Researcher: Which surface of the signal recognition particle 19 kDa protein does this nanobody cover?

Target sequence: MAETPTVKLKGKDRIVVWPAYFDADRSRSEGRKVPKRLAVRNPRLTELRHIAEKLGLNPKVQRDKRYPKRWWDDKGRLIVDKVESKRKTLLMIAEKLKERRES

Starting nanobody: QVQLVESGGGLVQAGGSLRLSCAASGFTFRITVMRWYRQAPGKEREWVAAIIVLLGETYYADSVKGRFTISRDNAKNTVYLQMNSLKPEDTAVYYCNVIARDPYGESYSYWGQGTQVTVSA

A model of the two together, with the target as the first chain:
Amino acid sequence: MAETPTVKLKGKDRIVVWPAYFDADRSRSEGRKVPKRLAVRNPRLTELRHIAEKLGLNPKVQRDKRYPKRWWDDKGRLIVDKVESKRKTLLMIAEKLKERRES
Amino acid sequence: QVQLVESGGGLVQAGGSLRLSCAASGFTFRITVMRWYRQAPGKEREWVAAIIVLLGETYYADSVKGRFTISRDNAKNTVYLQMNSLKPEDTAVYYCNVIARDPYGESYSYWGQGTQVTVSA
């Protein structure tokens, strides 16, 4: 009767996370996607990966990718699982990043 | 094998309470996000709540904030949904959900069989 259904995740079930999304020194037009009060200076890919691991978001690092709006920046990006929406997922990550920087 | 088994559904009058359980196995429970969804007849499945198992931090859809509480018991690999102040519009099949990697590194969304919650006026 009832089975445990399984769906392989596709691109729409995971999201791309760039360090620029959390950068307090960028405007929204420059790529920041979280409120400035939740942003930090010089967000690092490695700290974002650690946060995503602890949140259970199954991060994958892609270091050979460049952020489109800052093409000179070769820091790479994460692919993480989406929790309901991209916005909520980014806010979860931002809150933890802010906490870690303030401790 | 990832398995999620929901239980605790039933018929309850408006204003009442129920506690749902989701027993989990086949993946690393402590480092995951466990979620509850619900689906009413004729409607799309909607997200209800999530818990970051490692940290115990919880998140809720606006429609259930203040009435529902998600929690976990790490020793039993189980998550709960405490549903208080139930309304007829909470009537739905409730599903437990996790996203986990298989042995080859591919991520899949896994769902339980669902448990029916019926709230009578």
């Amino acid at each position: 009767m009832a089975e445990t259904p399984t769906v392989k995740l596709k691109g729409k079930d995971r999201i791309v996370v760039w360090p620029a999304y959390f950068d307090a020194d960028r405007s929204r037009s420059e790529g920041r996607k979280v409120p400035k009060r939740l942003a930090v200076r010089n967000p690092r890919l490695t700290e974002l990966r650690h946060i995503a691991e602890k949140l259970g978001l199954n991060p994958k690092v892609q270091r050979d990718k460049r952020y489109p709006k800052r093409w000179w920046d070769d820091k790479g990006r994460l692919i993480v699982d989406k929790v309901e929406s991209k916005r909520k997922t980014l806010l979860m990550i931002a809150e933890k990043l802010k906490e870690r920087r303030e401790s | 094998q990832v398995q999620l088994v929901e239980s605790g559904g039933g018929l309850v009058q408006a204003g009442g309470s129920l506690r749902l359980s989701c027993a989990a196995s086949g993946f690393t429970f402590r480092i995951t996000v466990m979620r509850w969804y619900r689906q009413a007849p004729g409607k799309e499945r909607e997200w209800v709540a999530a818990i970051i198992v490692l940290l115990g931090e919880t998140y809720y859809a606006d429609s259930v904030k203040g009435r529902f509480t998600i929690s976990r018991d790490n020793a039993k690999n189980t998550v709960y949904l405490q549903m208080n102040s139930l309304k007829p519009e909470d009537t739905a099949v409730y599903y437990c959900n996790v996203i986990a990697r298989d042995p080859y590194g591919e991520s899949y969304s896994y769902w339980g069989q669902g448990t029916q919650v019926t709230v009578s006026a």

Modeller: It covers an extended stretch near the N terminus, parts of two helices and nearby loops. Numbering runs sequentially along each chain, without an antibody scheme. Binder S107 and S109 in CDR3 and framework W111 pair their backbones with target L9, V7 and P5, like neighbouring strands in a sheet. CDR2 lies against the helices, where binder E57 forms a salt bridge with target K96. All structures and binding effects here are computed, and would need experiments to confirm them.

Researcher: What does T32V+Y59L+R101Y+Y110R do?

Modeller: Predicted binding is essentially unchanged, so the starting design stays. Binder R110 gains a salt bridge with target E3 and hydrogen bonds to T4 and T6. Binder V32 and Y101 rest against target G56, and L59 keeps the contact with target M92. However, the pose shifts and binder I99 leaves target D81, so gains and losses may offset each other.

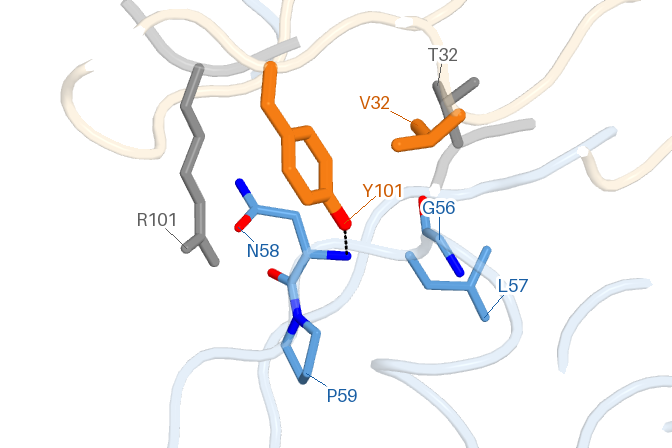
R101Y and T32V near target G56, L57, N58 and P59, with old side chains gray, new ones orange and target residues blue. Only one of the repeated predictions is pictured each time, with dashes for its possible hydrogen bonds; the text counts only contacts that most of the models share.

Researcher: And V33Y+R35L+E57D+E106D?

Modeller: Predicted binding is greatly improved, making this the best design so far. In CDR1, V33 only grazes the target, whereas the larger Y33 lies against target G56 and V83. Binder D106 gains a salt bridge with target K8, D57 keeps the one with target K96, and L35 has no lasting contact. The binder's N terminus also meets target E3 and T4. The added packing and charge pairing plausibly help, but no single mutation can take the credit. All four carry forward.

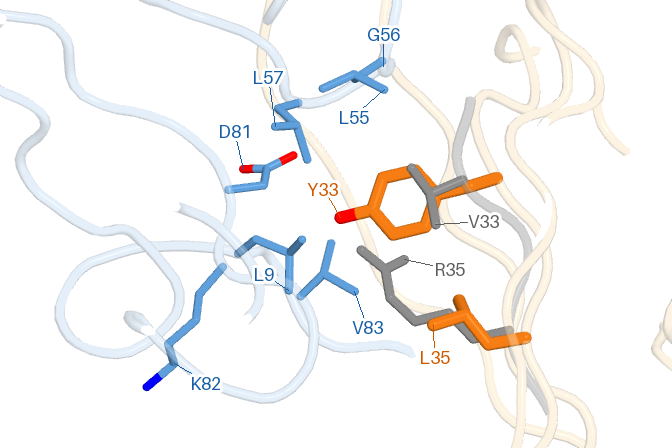
V33Y and R35L with target G56, V83 and surrounding residues.

Researcher: How does S107T fare on that background?

Modeller: It sharply reduces predicted binding. Binder S107 pairs with the backbone of target L9 and hydrogen bonds to target N58 and D81, while the mutant has no reliable placement. Threonine keeps the hydroxyl, so its extra methyl group may crowd a tight site.

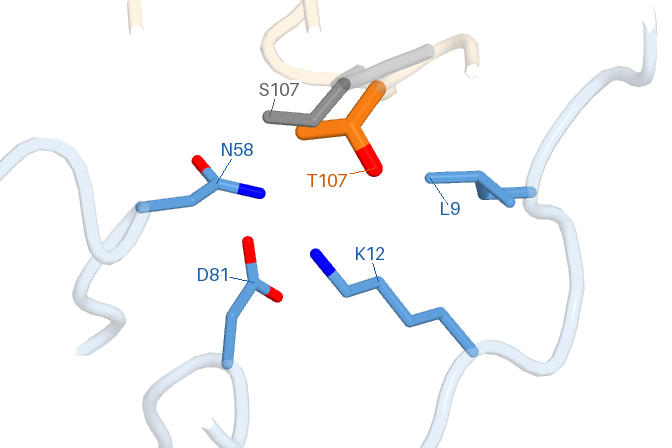
S107T beside target L9, K12, N58 and D81.

Researcher: What about Y108E, next door?

Modeller: Predicted binding is greatly reduced, and no convincing complex emerges. Binder Y108 lies across target T6 and K8. Glutamate could in principle pair with that lysine, but apparently cannot replace the ring's broad packing surface.

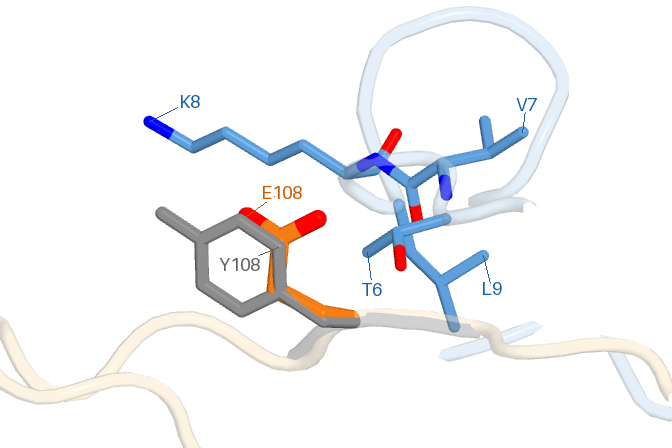
Y108E laid onto the earlier pose, with target T6, V7, K8 and L9.

Researcher: What happens with Y110L?

Modeller: This leaves predicted binding about the same, and the tyrosine stays. Binder Y110 touches target T4 and T6, while leucine keeps only T6. The binder's N terminus loses target T4, but Y108 gains target V7. An aromatic ring seems dispensable here.

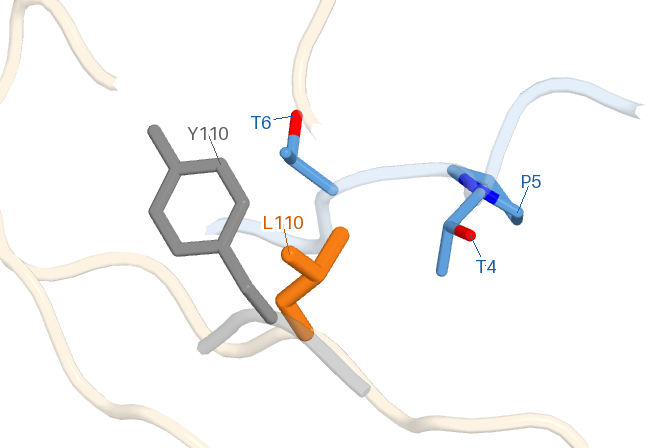
Y110L beside target T4, P5 and T6.

Researcher: And R101Q, also in CDR3?

Modeller: Predicted binding is strongly reduced. Binder R101 now forms a salt bridge with target E53 and leans on N58, whereas the mutant cannot be placed with confidence. Lost charge may matter, but tyrosine is tolerated here in the earlier combination, so reach and packing surface may count too.

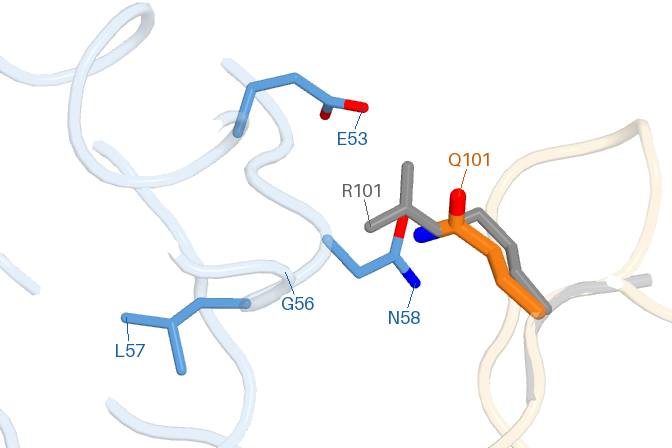
R101Q overlaid on the earlier pose, near target E53, G56 and N58.

Researcher: What comes of L54F+I99V+R101T+S107Y?

Modeller: A large reduction in predicted binding, with no dependable pose. The mutations alter binder L54 against target K54, I99 against target L9, and the polar contacts of R101 and S107. A tyrosine in the serine's apparently tight site is a plausible cause, though the effects cannot be separated.

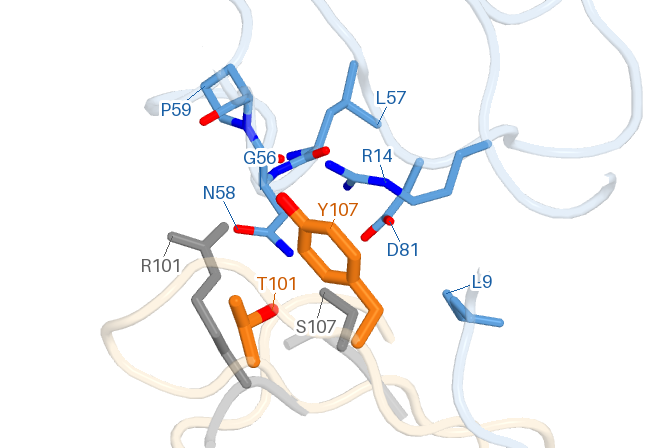
S107Y and R101T laid onto the earlier pose, near target L9, N58 and D81.

Researcher: What does Y33G show?

Modeller: Predicted binding is greatly reduced, and the binder's position becomes uncertain. Glycine removes the ring that covers target G56 and V83, and may also loosen the backbone. That suggests the tyrosine matters in this design.

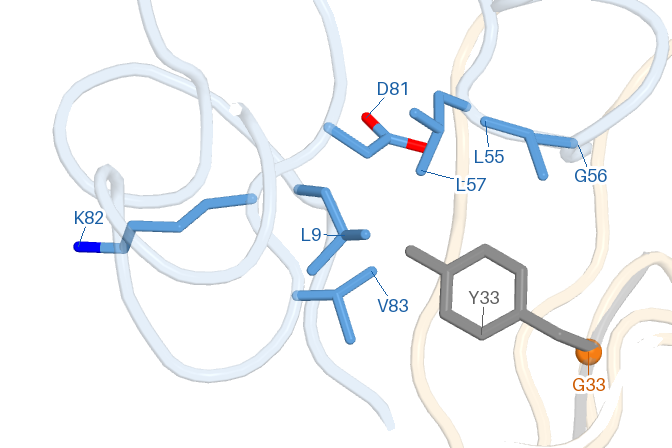
Y33G on the earlier pose, with target G56, V83 and their neighbours.

Researcher: And D57G in CDR2?

Modeller: That mutant has much reduced predicted binding and no trustworthy pose. Binder D57 pairs with K96 on a target helix. Glycine cannot make that salt bridge, and its flexibility could add to the cost.

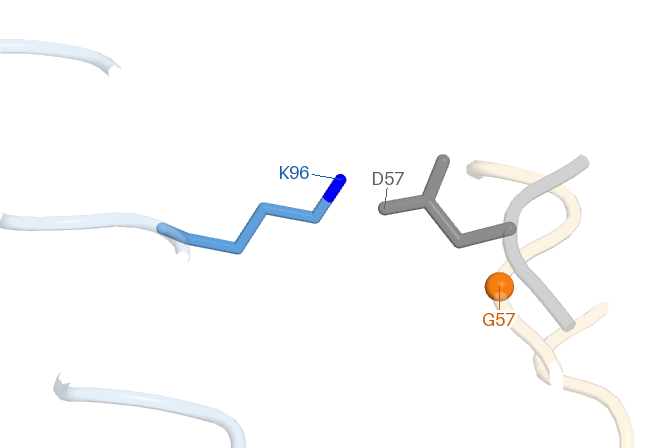
D57G beside target K96.

Researcher: How about I52V+L55M+S107T+Y108L?

Modeller: Predicted binding is heavily reduced, leaving no clear complex. In the best design so far, binder I52 touches target L55, binder L55 touches target K54, and S107 and Y108 line the target's strand. S107T is damaging alone and could account for this, so it says little about the others.

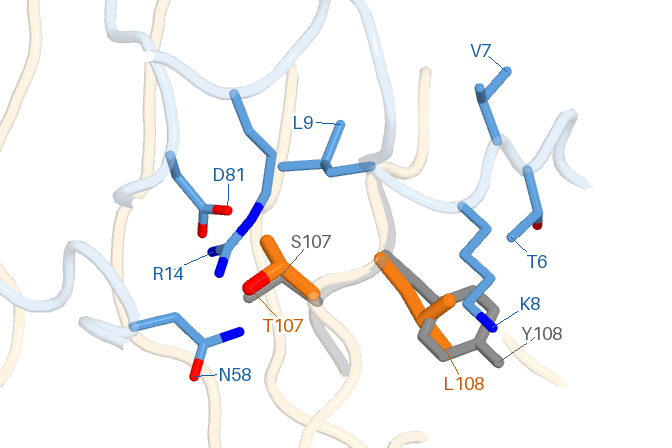
S107T and Y108L overlaid on the earlier pose, near target T6, K8, L9 and N58.

Researcher: What is the effect of Y33H+D57E+Y104S+D106E?

Modeller: Predicted binding is reduced. Binder H33 keeps target G56 and hydrogen bonds to the backbone of target L55, but loses V83. The salt bridge from binder position 106 moves from target K8 to K60. Binder E57 still pairs with target K96, and position 104 has no stable contact either way. The smaller ring or the redirected charge could be responsible.

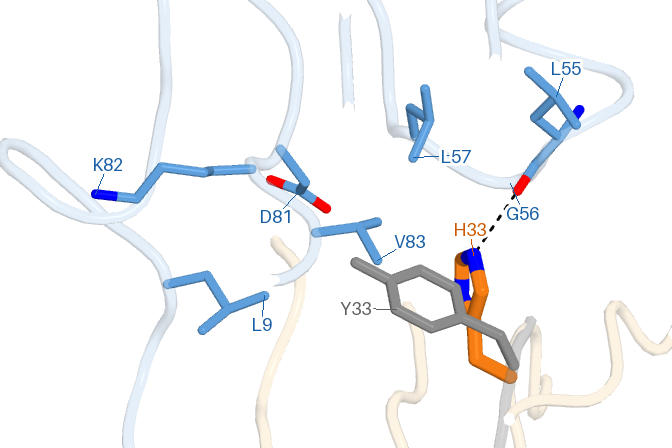
Y33H among target residues including L55, G56 and V83.

Researcher: And I99V by itself?

Modeller: It improves predicted binding and joins the best design so far. This CDR3 residue touches target L9 before and after losing a methyl group, while the binder's N terminus gives up some packing on target E3 and T4. The contacts don't explain the gain, though the smaller side chain may fit more easily.

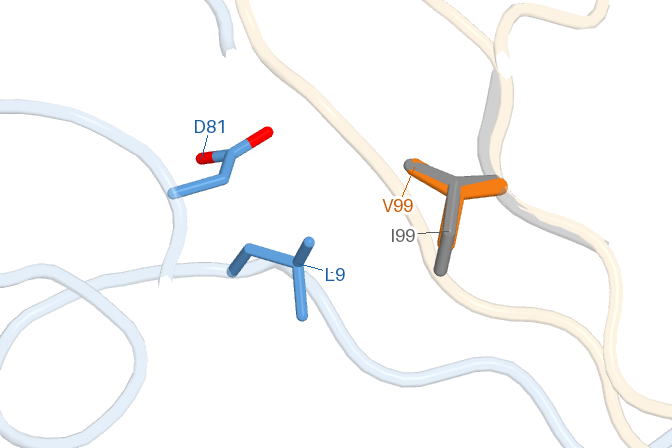
I99V beside target L9 and D81.

Researcher: What does L55K+Y59V+G105S+Y110L do from there?

Modeller: Predicted binding is greatly reduced, without a credible pose. Lysine at binder position 55 would put a positive charge beside target K54. Valine removes the ring lying on target K88 and M92, and serine may disturb the backbone hydrogen bond from binder G105 to target N58. Any could contribute, while Y110L, neutral alone earlier, is less suspect.

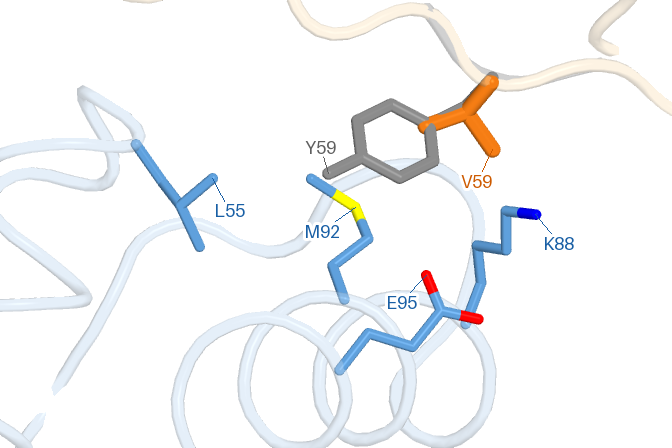
Y59V laid onto the earlier pose, with target L55, K88, M92 and E95.

Researcher: And the binder mutation L55A alone?

Modeller: It reduces predicted binding severely, and the arrangement is unresolved. The leucine rests against target K54, probably along the hydrocarbon part of the lysine, which alanine may be too short to reach.

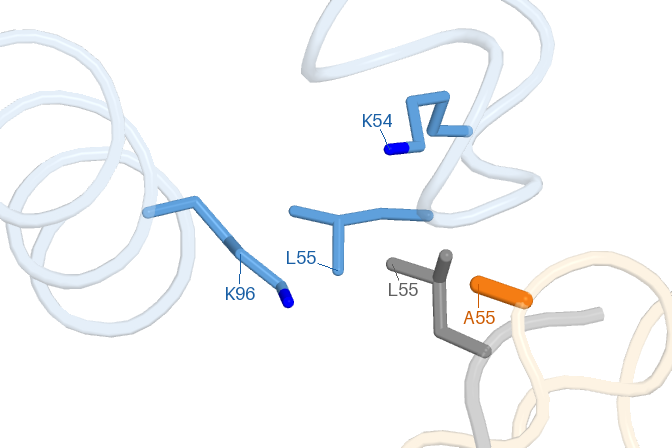
Binder L55A near target K54, L55 and K96.

Researcher: How does R30M+Y33F+L35M+Y59D turn out?

Modeller: Predicted binding is much reduced, with no reliable structure. The mutant removes the charge that binder R30 pairs with target E53, the hydroxyl of Y33, and the Y59 ring over target K88 and M92. Binder L35 only brushes target V83 beforehand. Aspartate seems a poor partner for methionine, but the cause isn't isolated.

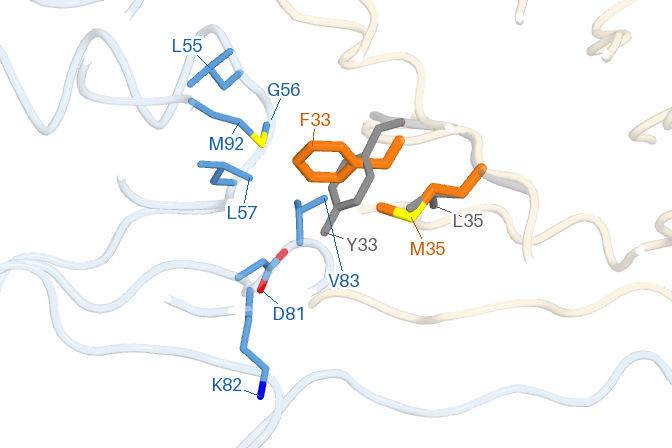
Y33F and L35M on the earlier pose, near target G56, D81, V83 and M92.

Researcher: What about V99F?

Modeller: Here predicted binding is reduced. Binder F99 still touches target L9, and Y33 gains contacts with target L55 and M92. However, binder R30 loses its salt bridge with target E53, and T32 and R101 lose contacts with target G56. The bulky ring may displace neighbouring loops, consistent with valine doing better than isoleucine.

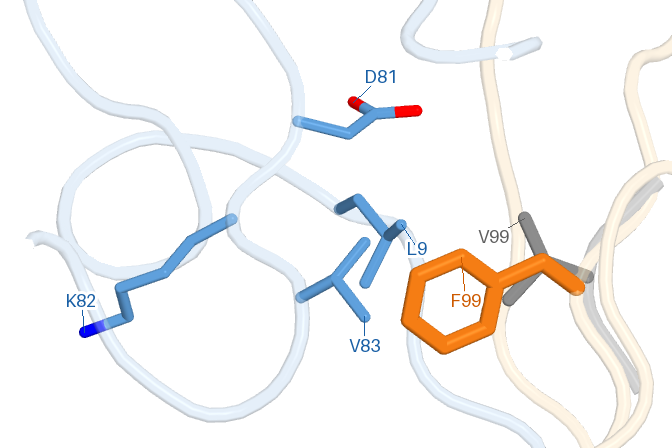
V99F beside target L9, D81, K82 and V83.

Researcher: And L35F+D57S+S107D+Y110E?

Modeller: Predicted binding is sharply reduced, and no pose is well supported. Serine gives up the salt bridge with target K96, and glutamate replaces the ring on target T4 and T6. Binder D107 would sit near target D81, where like charges could repel, while F35 adds bulk near target V83. Their separate shares are unknown.

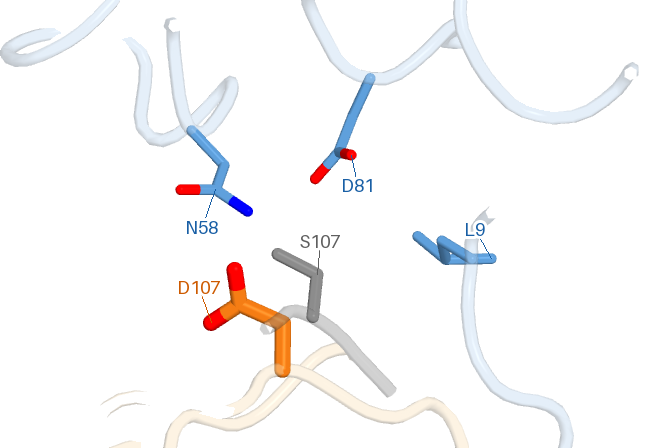
S107D overlaid on the earlier pose, with target L9, N58 and D81.

Researcher: What does D102S do?

Modeller: Predicted binding is improved, and the mutation is kept. Neither residue at this CDR3 position makes a persistent target contact. Elsewhere, binder Y33 gains packing and a hydrogen bond with target D81 as S107 loses its bond there, and binder D57 adds packing against target K96. The benefit is presumably indirect, perhaps through loop shape or the removal of a negative charge.

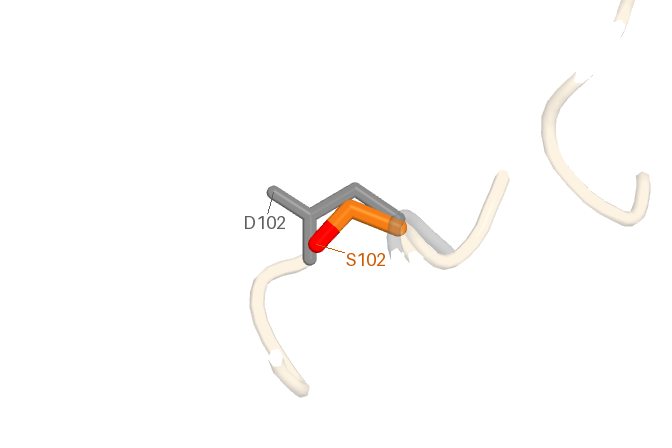
D102S, with no target residue close enough to be drawn.

Researcher: Which design is best overall?

Modeller: The one carrying V33Y+R35L+E57D+I99V+D102S+E106D. Its predicted binding is greatly improved over the start, and its interface is modelled with confidence.

Final sequence: QVQLVESGGGLVQAGGSLRLSCAASGFTFRITYMLWYRQAPGKEREWVAAIIVLLGDTYYADSVKGRFTISRDNAKNTVYLQMNSLKPEDTAVYYCNVVARSPYGDSYSYWGQGTQVTVSA

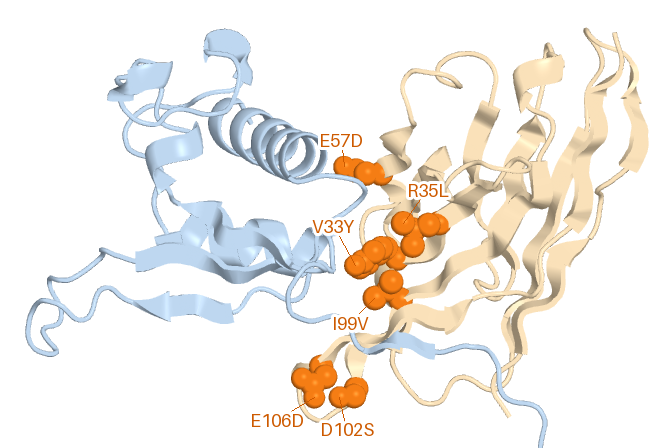
The whole final complex, with the target pale blue, the binder pale orange and side chains that differ from the start as orange spheres.

Researcher: So what does this target want from a binder?

Modeller: The predictions favor backbone pairing from binder positions 107, 109 and 111 along the target's N-terminal stretch. Around it, they favor a small serine at 107, tyrosine at 108 over target T6 and K8, and a compact valine at 99 against target L9. Position 110 is more forgiving, and serine is preferred to aspartate at 102.

Elsewhere, they favor tyrosine at binder position 33 over target G56, D81 and V83, and leucine at 55 against target K54. Binder Y59 covers target M92, though leucine is tolerated there in one combination. Complementary charges complete the interface: binder D57 meets target K96, D106 meets target K8, and R30 and R101 meet target E53, although positions 30 and 106 are never changed alone.

The changes to avoid are extra bulk at binder positions 99 or 107, stripping the side chains from 33, 55 or 57, glutamine at 101 and glutamate at 108.